# Editing a minibinder against diadenosine hexaphosphate hydrolase

The target is a diadenosine hexaphosphate hydrolase from the Terrabacteria group of bacteria, and the sequence used may be one domain of the protein.

Target sequence: MGYIADLRKLVGTRPLIVAGAGVVVLDSHDRVLLGHRTDNGFWGLPGGAMEPGESFEEAARREVFEETGLTVGELVLLTLYSGAELFYEYPHGDQIYNVGAIFLTREVSGEPKADADETRELRYFSIPELPMNNGPVEQFVFNLLKEKHAKGEL

Starting design, a helical minibinder of 94 residues: MSRYDKLLEILAEMYKENENAGVLYQIAAYLRKQGIEDPEEIKKYLKKKFETEKDVEEALKFIDDYIEKKGDSEELNKFRDLLKEVLEELREEQ

Predicted starting complex, target first:
């Protein structure tokens, strides 16, 4: 039973600030690794809620490994995210405001293997073709990636 | 009762039948949470989520498919009309 799920037992559907971390994993062609989530059908970055006591980097590495089987090397902070547009509402009523950190890496090892419980499929997307069925964190990050890509700053 | 409450019930049903429509539910949930009711403000937000004509056309297809199977409603038609306006505005921007 996870940390957020335990909190829900105490607070119900009220908005929670949920701290998280995720990783933009780029291949040699600057395509972005996304996972097709089983819970909401969105294509999302590897990442998720932090556990108590984790640093952002520790949460990011753990989530990438859990969701994709990949071990990442150097992580460079890409951006922080917060604010009203990071609101998410589950159809069952639970509300959150996402805050957290997104890292970028080109250094991966291992063979990608989707975690069947949480991820149906892993796929690399070119930045211009990033999918629209995504969550608020991904929308923020995808817009940032498109800007940087257009400027040649990736 | 918010004007979005009925729309969200419809979008939740649509989402259950087509998971690719999940983004529509989130848009309406955000608009309700922020109390955004001005059509121009709504269209500004829609353009943040749907950057291309292809994205808007796909979103409209989800709505049209739902209407074909389940029928329309005032709330869904208003949402669809705003998306059509966004599509026209994107086409004018070339």
């Amino acid at each position: 039973m996870g940390y957020i799920a335990d909190l829900r037992k105490l607070v119900g559907t009220r908005p929670l600030i949920v701290a998280g971390a995720g990783v933009v994993v780029l291949d040699s062609h600057d395509r972005v690794l996304l996972g097709h989530r089983t819970d909401n059908g969105f294509w999302g970055l590897p990442g998720g809620a932090m556990e108590p006591g984790e640093s952002f980097e520790e949460a990011a590495r753990r989530e990438v490994f859990e969701e994709t089987g990949l071990t990442v090397g150097e992580l460079v902070l890409l951006t922080l995210y917060s604010g009203a547009e990071l609101f998410y509402e589950y159809p069952h009523g639970d509300q959150i405001y996402n805050v957290g950190a997104i890292f970028l890496t080109r250094e991966v090892s291992g063979e990608p293997k989707a975690d069947a419980d949480e991820t149906r499929e892993l796929r690399y997307f070119s930045i211009p073709e990033l999918p629209m069925n995504n969550g608020p964190v991904e929308q923020f990050v995808f817009n940032l990636l498109k800007e940087k890509h257009a400027k040649g700053e990736l | 009762m918010s004007r979005y409450d009925k729309l969200l019930e419809i979008l939740a049903e649509m989402y259950k039948e087509n998971e690719n429509a999940g983004v529509l539910y989130q848009i309406a949930a955000y608009l309700r949470k922020q109390g955004i009711e001005d059509p121009e403000e709504i269209k500004k937000y829609l353009k943040k989520k749907f950057e291309t004509e292809k994205d808007v056309e796909e979103a409209l297809k989800f709505i049209d498919d739902y209407i074909e199977k389940k029928g329309d409603s005032e709330e869904l038609n208003k949402f669809r009309d705003l998306l059509k306006e966004v599509l026209e505005e994107l086409r004018e921007e070339q």

The site spans several target strands and the loops and helices beside them. In the starting design, binder helix 2 lies along the target's Phe87, Tyr88 and Glu89, while helix 1 reaches Asn40 and Pro91. Binder helices 3 and 4 and the loop between them face the target from Met132 to Lys146.

All structures and binding effects here, however plausible, are computed predictions and have not been measured. Each mutant is made from the best design so far and compared with it. Edits always refer to binder positions.

## Mutant 1: K33R, K48Y, E58D

In the binder, Lys33 lies against the target's Phe87 and Tyr97 and hydrogen bonds to Gln95. Lys48 forms a salt bridge with target Glu85, and Glu58 rests on target Met132.

Predicted affinity is essentially unchanged, so the starting design stays. Arg33 keeps the aromatic contacts and moves its hydrogen bond to Tyr97. Tyr48 gives up the salt bridge for contact with target Gln139, including a backbone hydrogen bond, and the shorter Asp58 only grazes Met132. Binder Glu19 and Val23 lose their backbone bonds to target Asn133. Gains and losses may cancel.

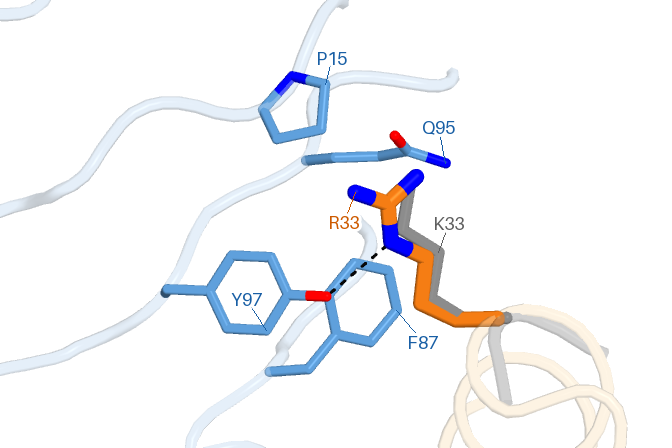
K33R near target Pro15, Phe87, Gln95 and Tyr97, with the old side chain gray, the new one orange and target residues blue. The close-ups each come from a single predicted structure, whose polar contacts are dashed; the description keeps to bonds found in a majority of the models.

## Mutant 2: Y15Q, A21V, R32L

Binder Tyr15 sits against the target's Asn40 and Pro91 and hydrogen bonds to the Asn40 backbone. Ala21 brushes target Asn133, and Arg32 pairs with target Glu89.

This mutant is expected to be a much weaker binder and is dropped. Gln15 retains only a faint contact with Pro91, Val21 adds nothing at Asn133, and Leu32 has no stable partner. Removing both an aromatic ring and a salt bridge probably explains the decline, though their shares cannot be separated.

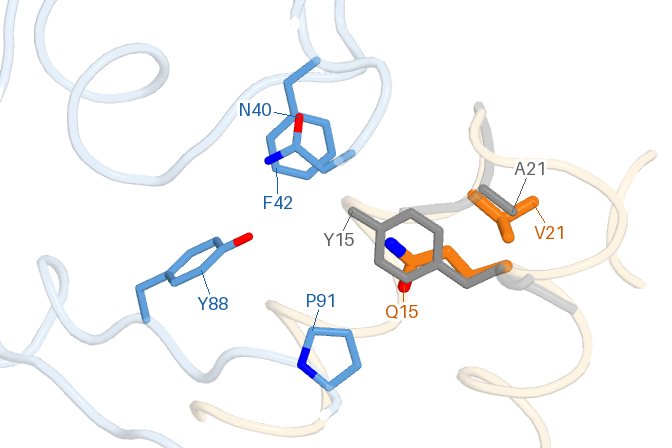
Y15Q and A21V, shown with target Asn40, Phe42, Tyr88 and Pro91.

## Mutant 3: Q34K

Gln34, on binder helix 2, makes only glancing contact with the target's Ala84 and Tyr97.

The edit is predicted to impair binding and is not kept. Lys34 still skims Ala84 but leaves Tyr97. A neutral amide may suit this spot better than a charge, but such faint contacts do not really explain the result.

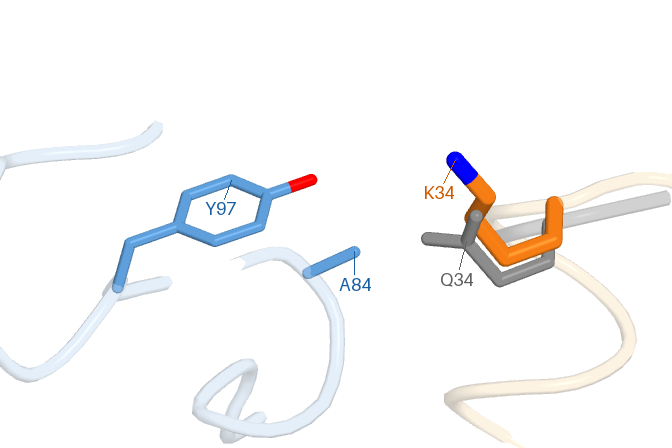
Q34K beside target Ala84 and Tyr97.

## Mutant 4: K48R, K49R, E51S

On binder helix 3, Lys48 pairs with target Glu85. Lys49 hydrogen bonds to the side chain and backbone of target Asn134, and also bonds to and lies along Gln139. Glu51, in the following loop, forms a salt bridge with target Lys146.

Predicted affinity is higher, and all three edits enter the best design so far. Arg48 keeps the Glu85 salt bridge and adds a backbone hydrogen bond with target Asn143. Arg49 holds Asn134 and still rests on Gln139, without bonding to it. Ser51 hydrogen bonds to Lys146.

Binder helix 2 also gains contacts: Gly22 makes a backbone bond to target Asn133, Gln26 meets Pro136, and Tyr30 meets Ala84. Arginine's reach and broad hydrogen-bonding head may help seat the binder more closely, but this mutant cannot credit any one edit.

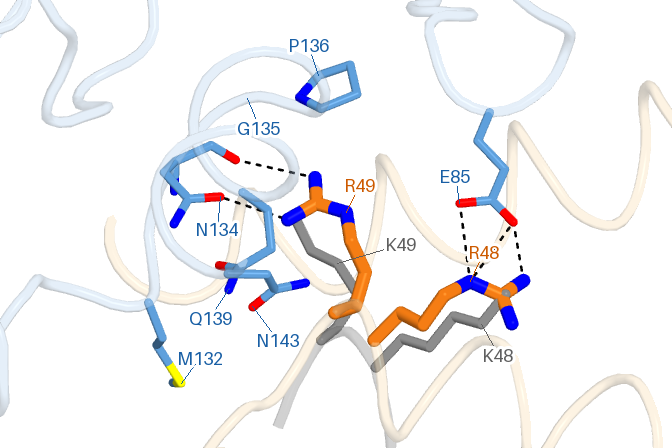
K49R and K48R among target Glu85, Met132, Asn134, Gly135, Pro136, Gln139 and Asn143.

## Mutant 5: Y30W

Tyr30, on binder helix 2, covers the target's Ala84, Glu85 and Phe87.

With tryptophan here, the design is expected to be a weaker binder, so tyrosine stays. Trp30 touches the same residues and even hydrogen bonds to the Ala84 backbone. However, binder Gln34 loses a hydrogen bond it had formed with target Tyr97, and binder Tyr45 comes away from Glu85. The larger ring probably crowds its neighbours, costing more than the new bond returns.

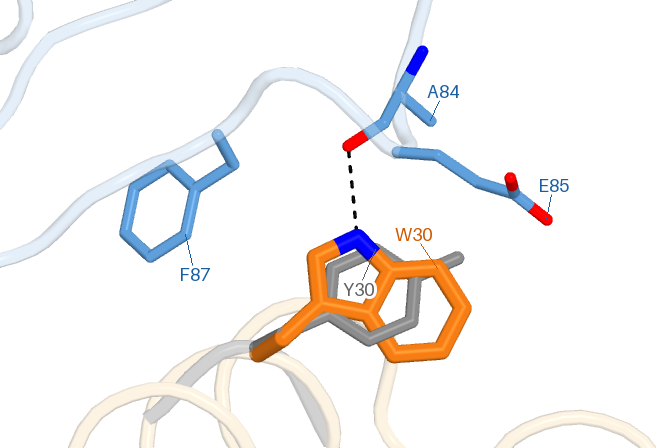
Y30W against target Ala84, Glu85 and Phe87.

## Mutant 6: N20Y, Q26E, S51T

Binder Asn20 grazes target Asn133. Gln26 hydrogen bonds to the backbone of target Phe87 and Glu89 while touching Tyr88 and Pro136. Ser51 bonds to target Lys146.

Together the edits are predicted to impair binding severely, and none is kept. Tyr20 reaches target Met132, but Thr51 has no lasting contact. Glu26 stays on Tyr88 and bonds to Gln139, abandoning the strand backbone. Binder Tyr15 loses its bond to Asn40, and Glu19, although now resting on Asn133, loses its bonds to that residue and to Arg120.

Glutamate lacks glutamine's hydrogen-bond donor, which could explain the release of the backbone. The other edits may share in the wider disruption.

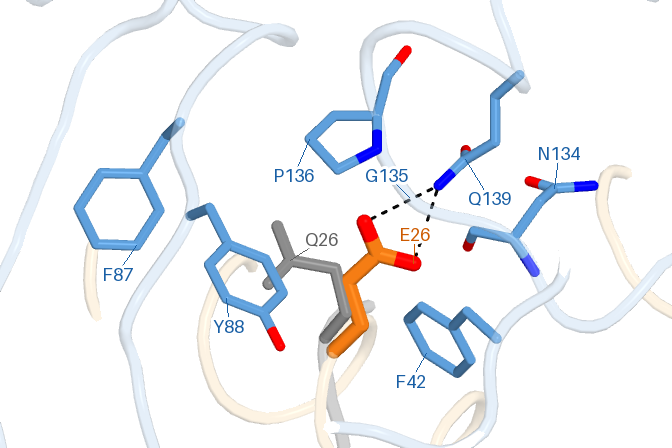
Q26E with target Phe42, Phe87, Tyr88, Asn134, Gly135, Pro136 and Gln139.

## Mutant 7: A29S

Ala29, on binder helix 2, sits against target Glu89.

Predicted affinity holds about level, and alanine is retained. Ser29 hydrogen bonds to Glu89, but binder Tyr25 stops doing so. Gln26 also loses its bond to the Phe87 backbone, and Lys33 its contact with Tyr97. The new hydroxyl appears to replace existing interactions rather than add to them.

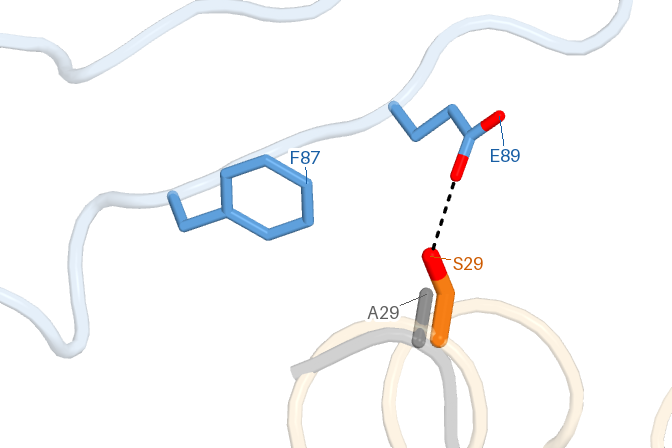
A29S next to target Phe87 and Glu89.

## Mutant 8: K33W, R49H, D55V

Binder Lys33 lies on the target's Phe87 and Tyr97 and bonds to Gln95. Arg49 bonds to target Asn134 and rests on Gln139, while Asp55 touches target Met132.

Predicted affinity is far lower, and the mutant is set aside. Trp33 spreads over Pro15, Phe87 and Gln95 and bonds to Tyr97, and Val55 stays on Met132. His49 touches Gln139 but no longer bonds to Asn134. Binder Lys54 gains a salt bridge with target Glu129, while Tyr45 leaves Glu85 and Ser51 loses Lys146. Histidine may be too short to replace arginine, though the bulk of Trp33 could also contribute.

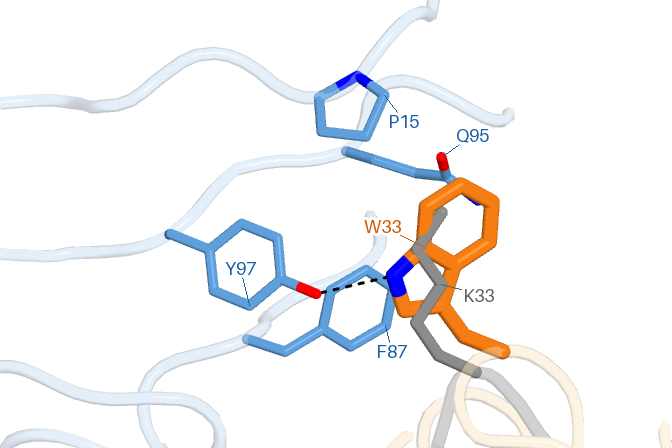
K33W among target Pro15, Phe87, Gln95 and Tyr97.

## Mutant 9: Q26M

Binder Gln26 sits against the target's Tyr88 and Pro136, hydrogen bonding to the backbone of Phe87 and Glu89.

Methionine is predicted to impair binding, so Gln26 remains. Met26 touches more of the target, namely Phe42, Tyr88, Gly135 and Pro136, but makes neither backbone bond. Binder Tyr25 also loses its bond to Glu89. Despite its hydrophobic lining, this pocket seems to prefer an amide that can satisfy the strand backbone, which also fits the behaviour of Glu26 in mutant 6.

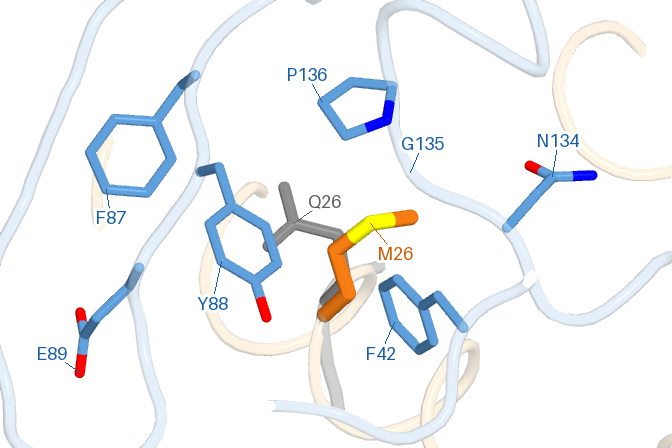
Q26M surrounded by target Phe42, Phe87, Tyr88, Glu89, Asn134, Gly135 and Pro136.

## Mutant 10: Y30F

This edit removes the hydroxyl from binder Tyr30, whose ring lies on the target's Ala84, Glu85 and Phe87.

The mutant is expected to bind about equally well, and the best design so far keeps tyrosine. Phe30 makes the same contacts. Taken with Y30W, this suggests that a ring of the right size matters and the hydroxyl adds little.

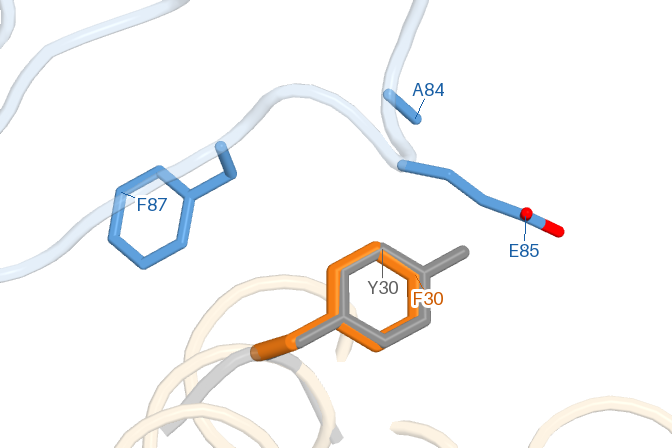
Y30F against target Ala84, Glu85 and Phe87.

## Mutant 11: A29V, Y30D, R32M

Along binder helix 2, Ala29 touches target Glu89, Tyr30 covers Ala84, Glu85 and Phe87, and Arg32 forms a salt bridge with Glu89.

A much weaker binder is expected, and the edits are discarded. Val29 and Asp30 make only marginal contacts, and Met32 has no stable one. Binder Gln26 leaves Pro136 and Lys33 loses Gln95 and Tyr97, although Lys54 pairs with target Glu129. The helix probably loosens because a ring and a salt bridge disappear together. Asp30 may also be repelled by the nearby Glu85.

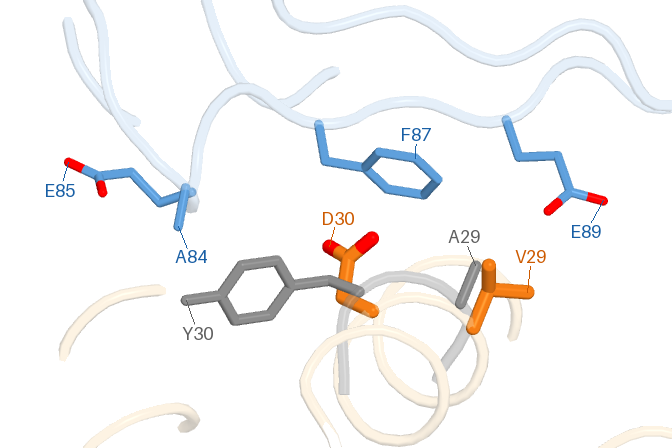
Y30D and A29V, shown with target Ala84, Glu85, Phe87 and Glu89.

## Mutant 12: K54N

Lys54, on binder helix 4, has no persistent target contact in the best design so far.

Predicted affinity hardly moves, so lysine stays. Asn54 finds no partner either, and binder Gln26 slips off Pro136 without evident cost. The salt bridge with target Glu129 seen in some other mutants appears dispensable.

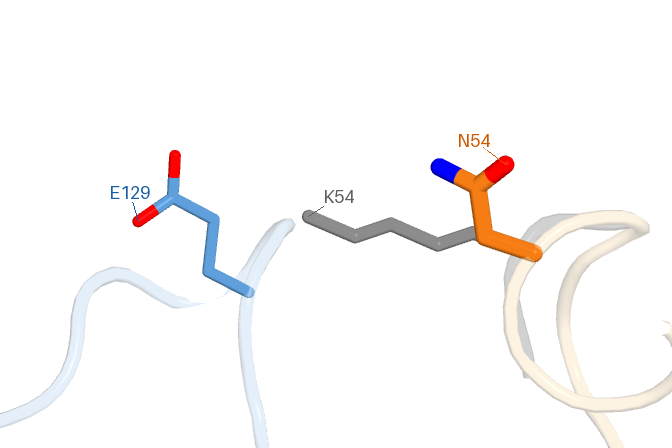
K54N near target Glu129.

## Mutant 13: F62L

Phe62, on binder helix 4, rests on target Met132, as do binder Phe50, Asp55 and Glu58.

The edit is predicted to improve binding and is carried into the best design so far. Leu62 itself only brushes Met132, but binder Ala59 now lies against it. The smaller side chain may let helix 4 settle differently around the methionine, although this modest contact change leaves the reason uncertain.

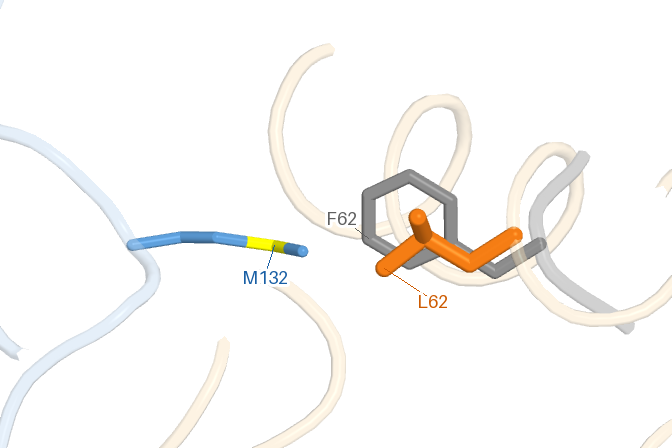
F62L beside target Met132.

## Mutant 14: K70H

Lys70, further along binder helix 4, makes no sustained contact with the target.

No clear change in binding is predicted, and the edit is not adopted. His70 also stays away from the target, which probably explains the indifference. Target Met132 exchanges its contact with binder Ala59 for one with Val23, so the Ala59 contact does not look essential.

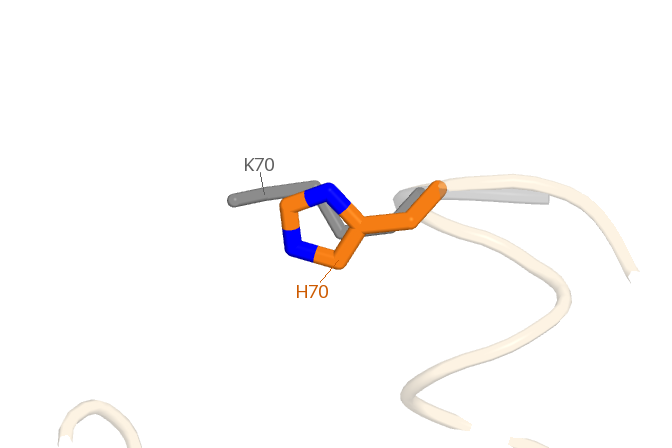
K70H, with no target residue close enough to be drawn.

## Mutant 15: K33W, S51K, E58M

Binder Lys33 contacts the target's Phe87, Gln95 and Tyr97. Ser51 hydrogen bonds to target Lys146, and Glu58 lies on target Met132.

Predicted affinity is sharply lower, and the best design so far stands. Trp33 makes the same contacts as in mutant 8, and Met58 stays on Met132. Lys51 touches target Asn143 and gives up Lys146, which may repel it. Binder Gln26 bonds to the Glu89 backbone but leaves Pro136, and Ala59 leaves Met132.

Both K33W mutants fare poorly, but both also lose the Lys146 bond and carry other edits, so tryptophan cannot be singled out.

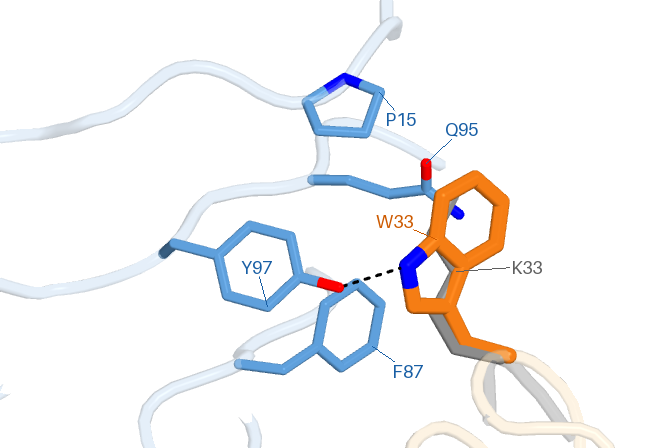
K33W with target Pro15, Phe87, Gln95 and Tyr97.

## Mutant 16: R49K

This edit restores the starting residue at binder position 49, where arginine bonds to the side chain and backbone of target Asn134 and rests on Gln139.

The reversion is expected to give a weaker binder, so Arg49 is kept. Lys49 stays on Gln139, with a backbone hydrogen bond, but loses Asn134. Binder Ser51 loses Lys146, and Val23 meets Met132. Gln26 trades Pro136 and the Phe87 backbone for Phe42 and the Glu89 backbone.

Lysine did reach Asn134 in the starting design, so arginine probably holds it more reliably rather than uniquely. This single edit suggests that K49R contributes to the gain in mutant 4.

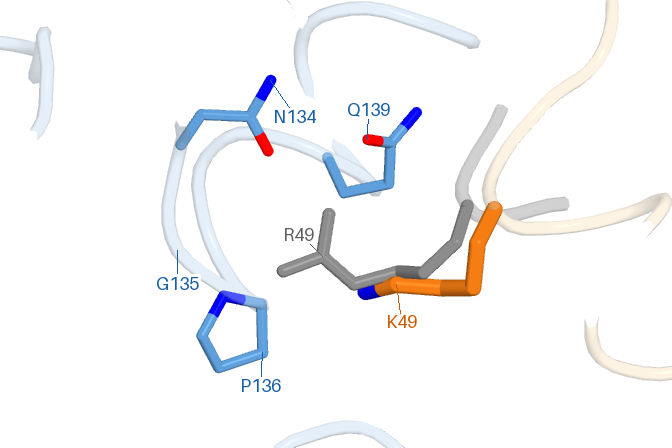
R49K near target Asn134, Gly135, Pro136 and Gln139.

## The final design

The best design overall is mutant 13, which carries K48R, K49R, E51S and F62L. Its predicted affinity is far higher than that of the starting design, and its interface is modelled with confidence.

Final sequence: MSRYDKLLEILAEMYKENENAGVLYQIAAYLRKQGIEDPEEIKKYLKRRFSTEKDVEEALKLIDDYIEKKGDSEELNKFRDLLKEVLEELREEQ

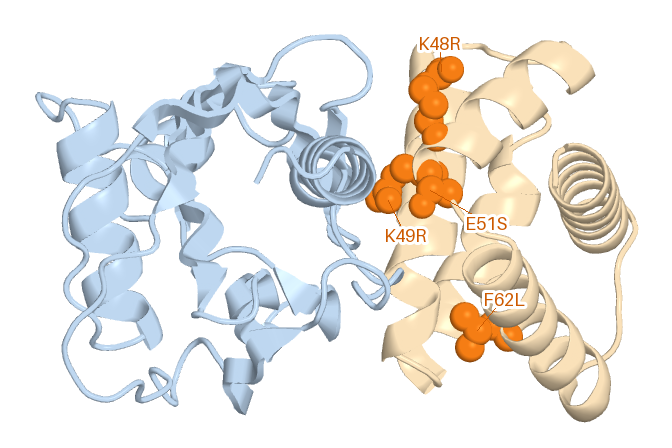
The final complex, with the target pale blue, the binder pale orange and side chains that differ from the start as orange spheres.

## What this target wants from a binder

Along binder helix 2, the predictions favor Gln26, whose amide bonds to the target's strand backbone, and a tyrosine or phenylalanine at position 30 over Ala84, Glu85 and Phe87. Gln34 is preferred to lysine, and position 29 accepts alanine or serine. Designs that keep Tyr15 on target Asn40 and Pro91, Arg32 on Glu89, and lysine or arginine at position 33 fare better, although these positions change only alongside others. Binder Glu19, Gly22 and Val23 add backbone bonds to target Asn133 but are never edited.

On the other side of the site, the predictions favor Arg49 for its hydrogen bonds to target Asn134, and leucine over phenylalanine at position 62 beside Met132. Arg48 facing Glu85 and Ser51 facing Lys146 belong to the favored combination without being tested alone. Binder positions 54 and 70 tolerate the substitutions tried.

The predictions disfavor methionine at position 26, tryptophan at 30, and lysine at 34 or 49. Combinations that strip out rings and salt bridges, or put a charge near a like charge on the target, also do poorly. Extra bulk is no dependable gain here, because its new contacts often come at the cost of existing hydrogen bonds.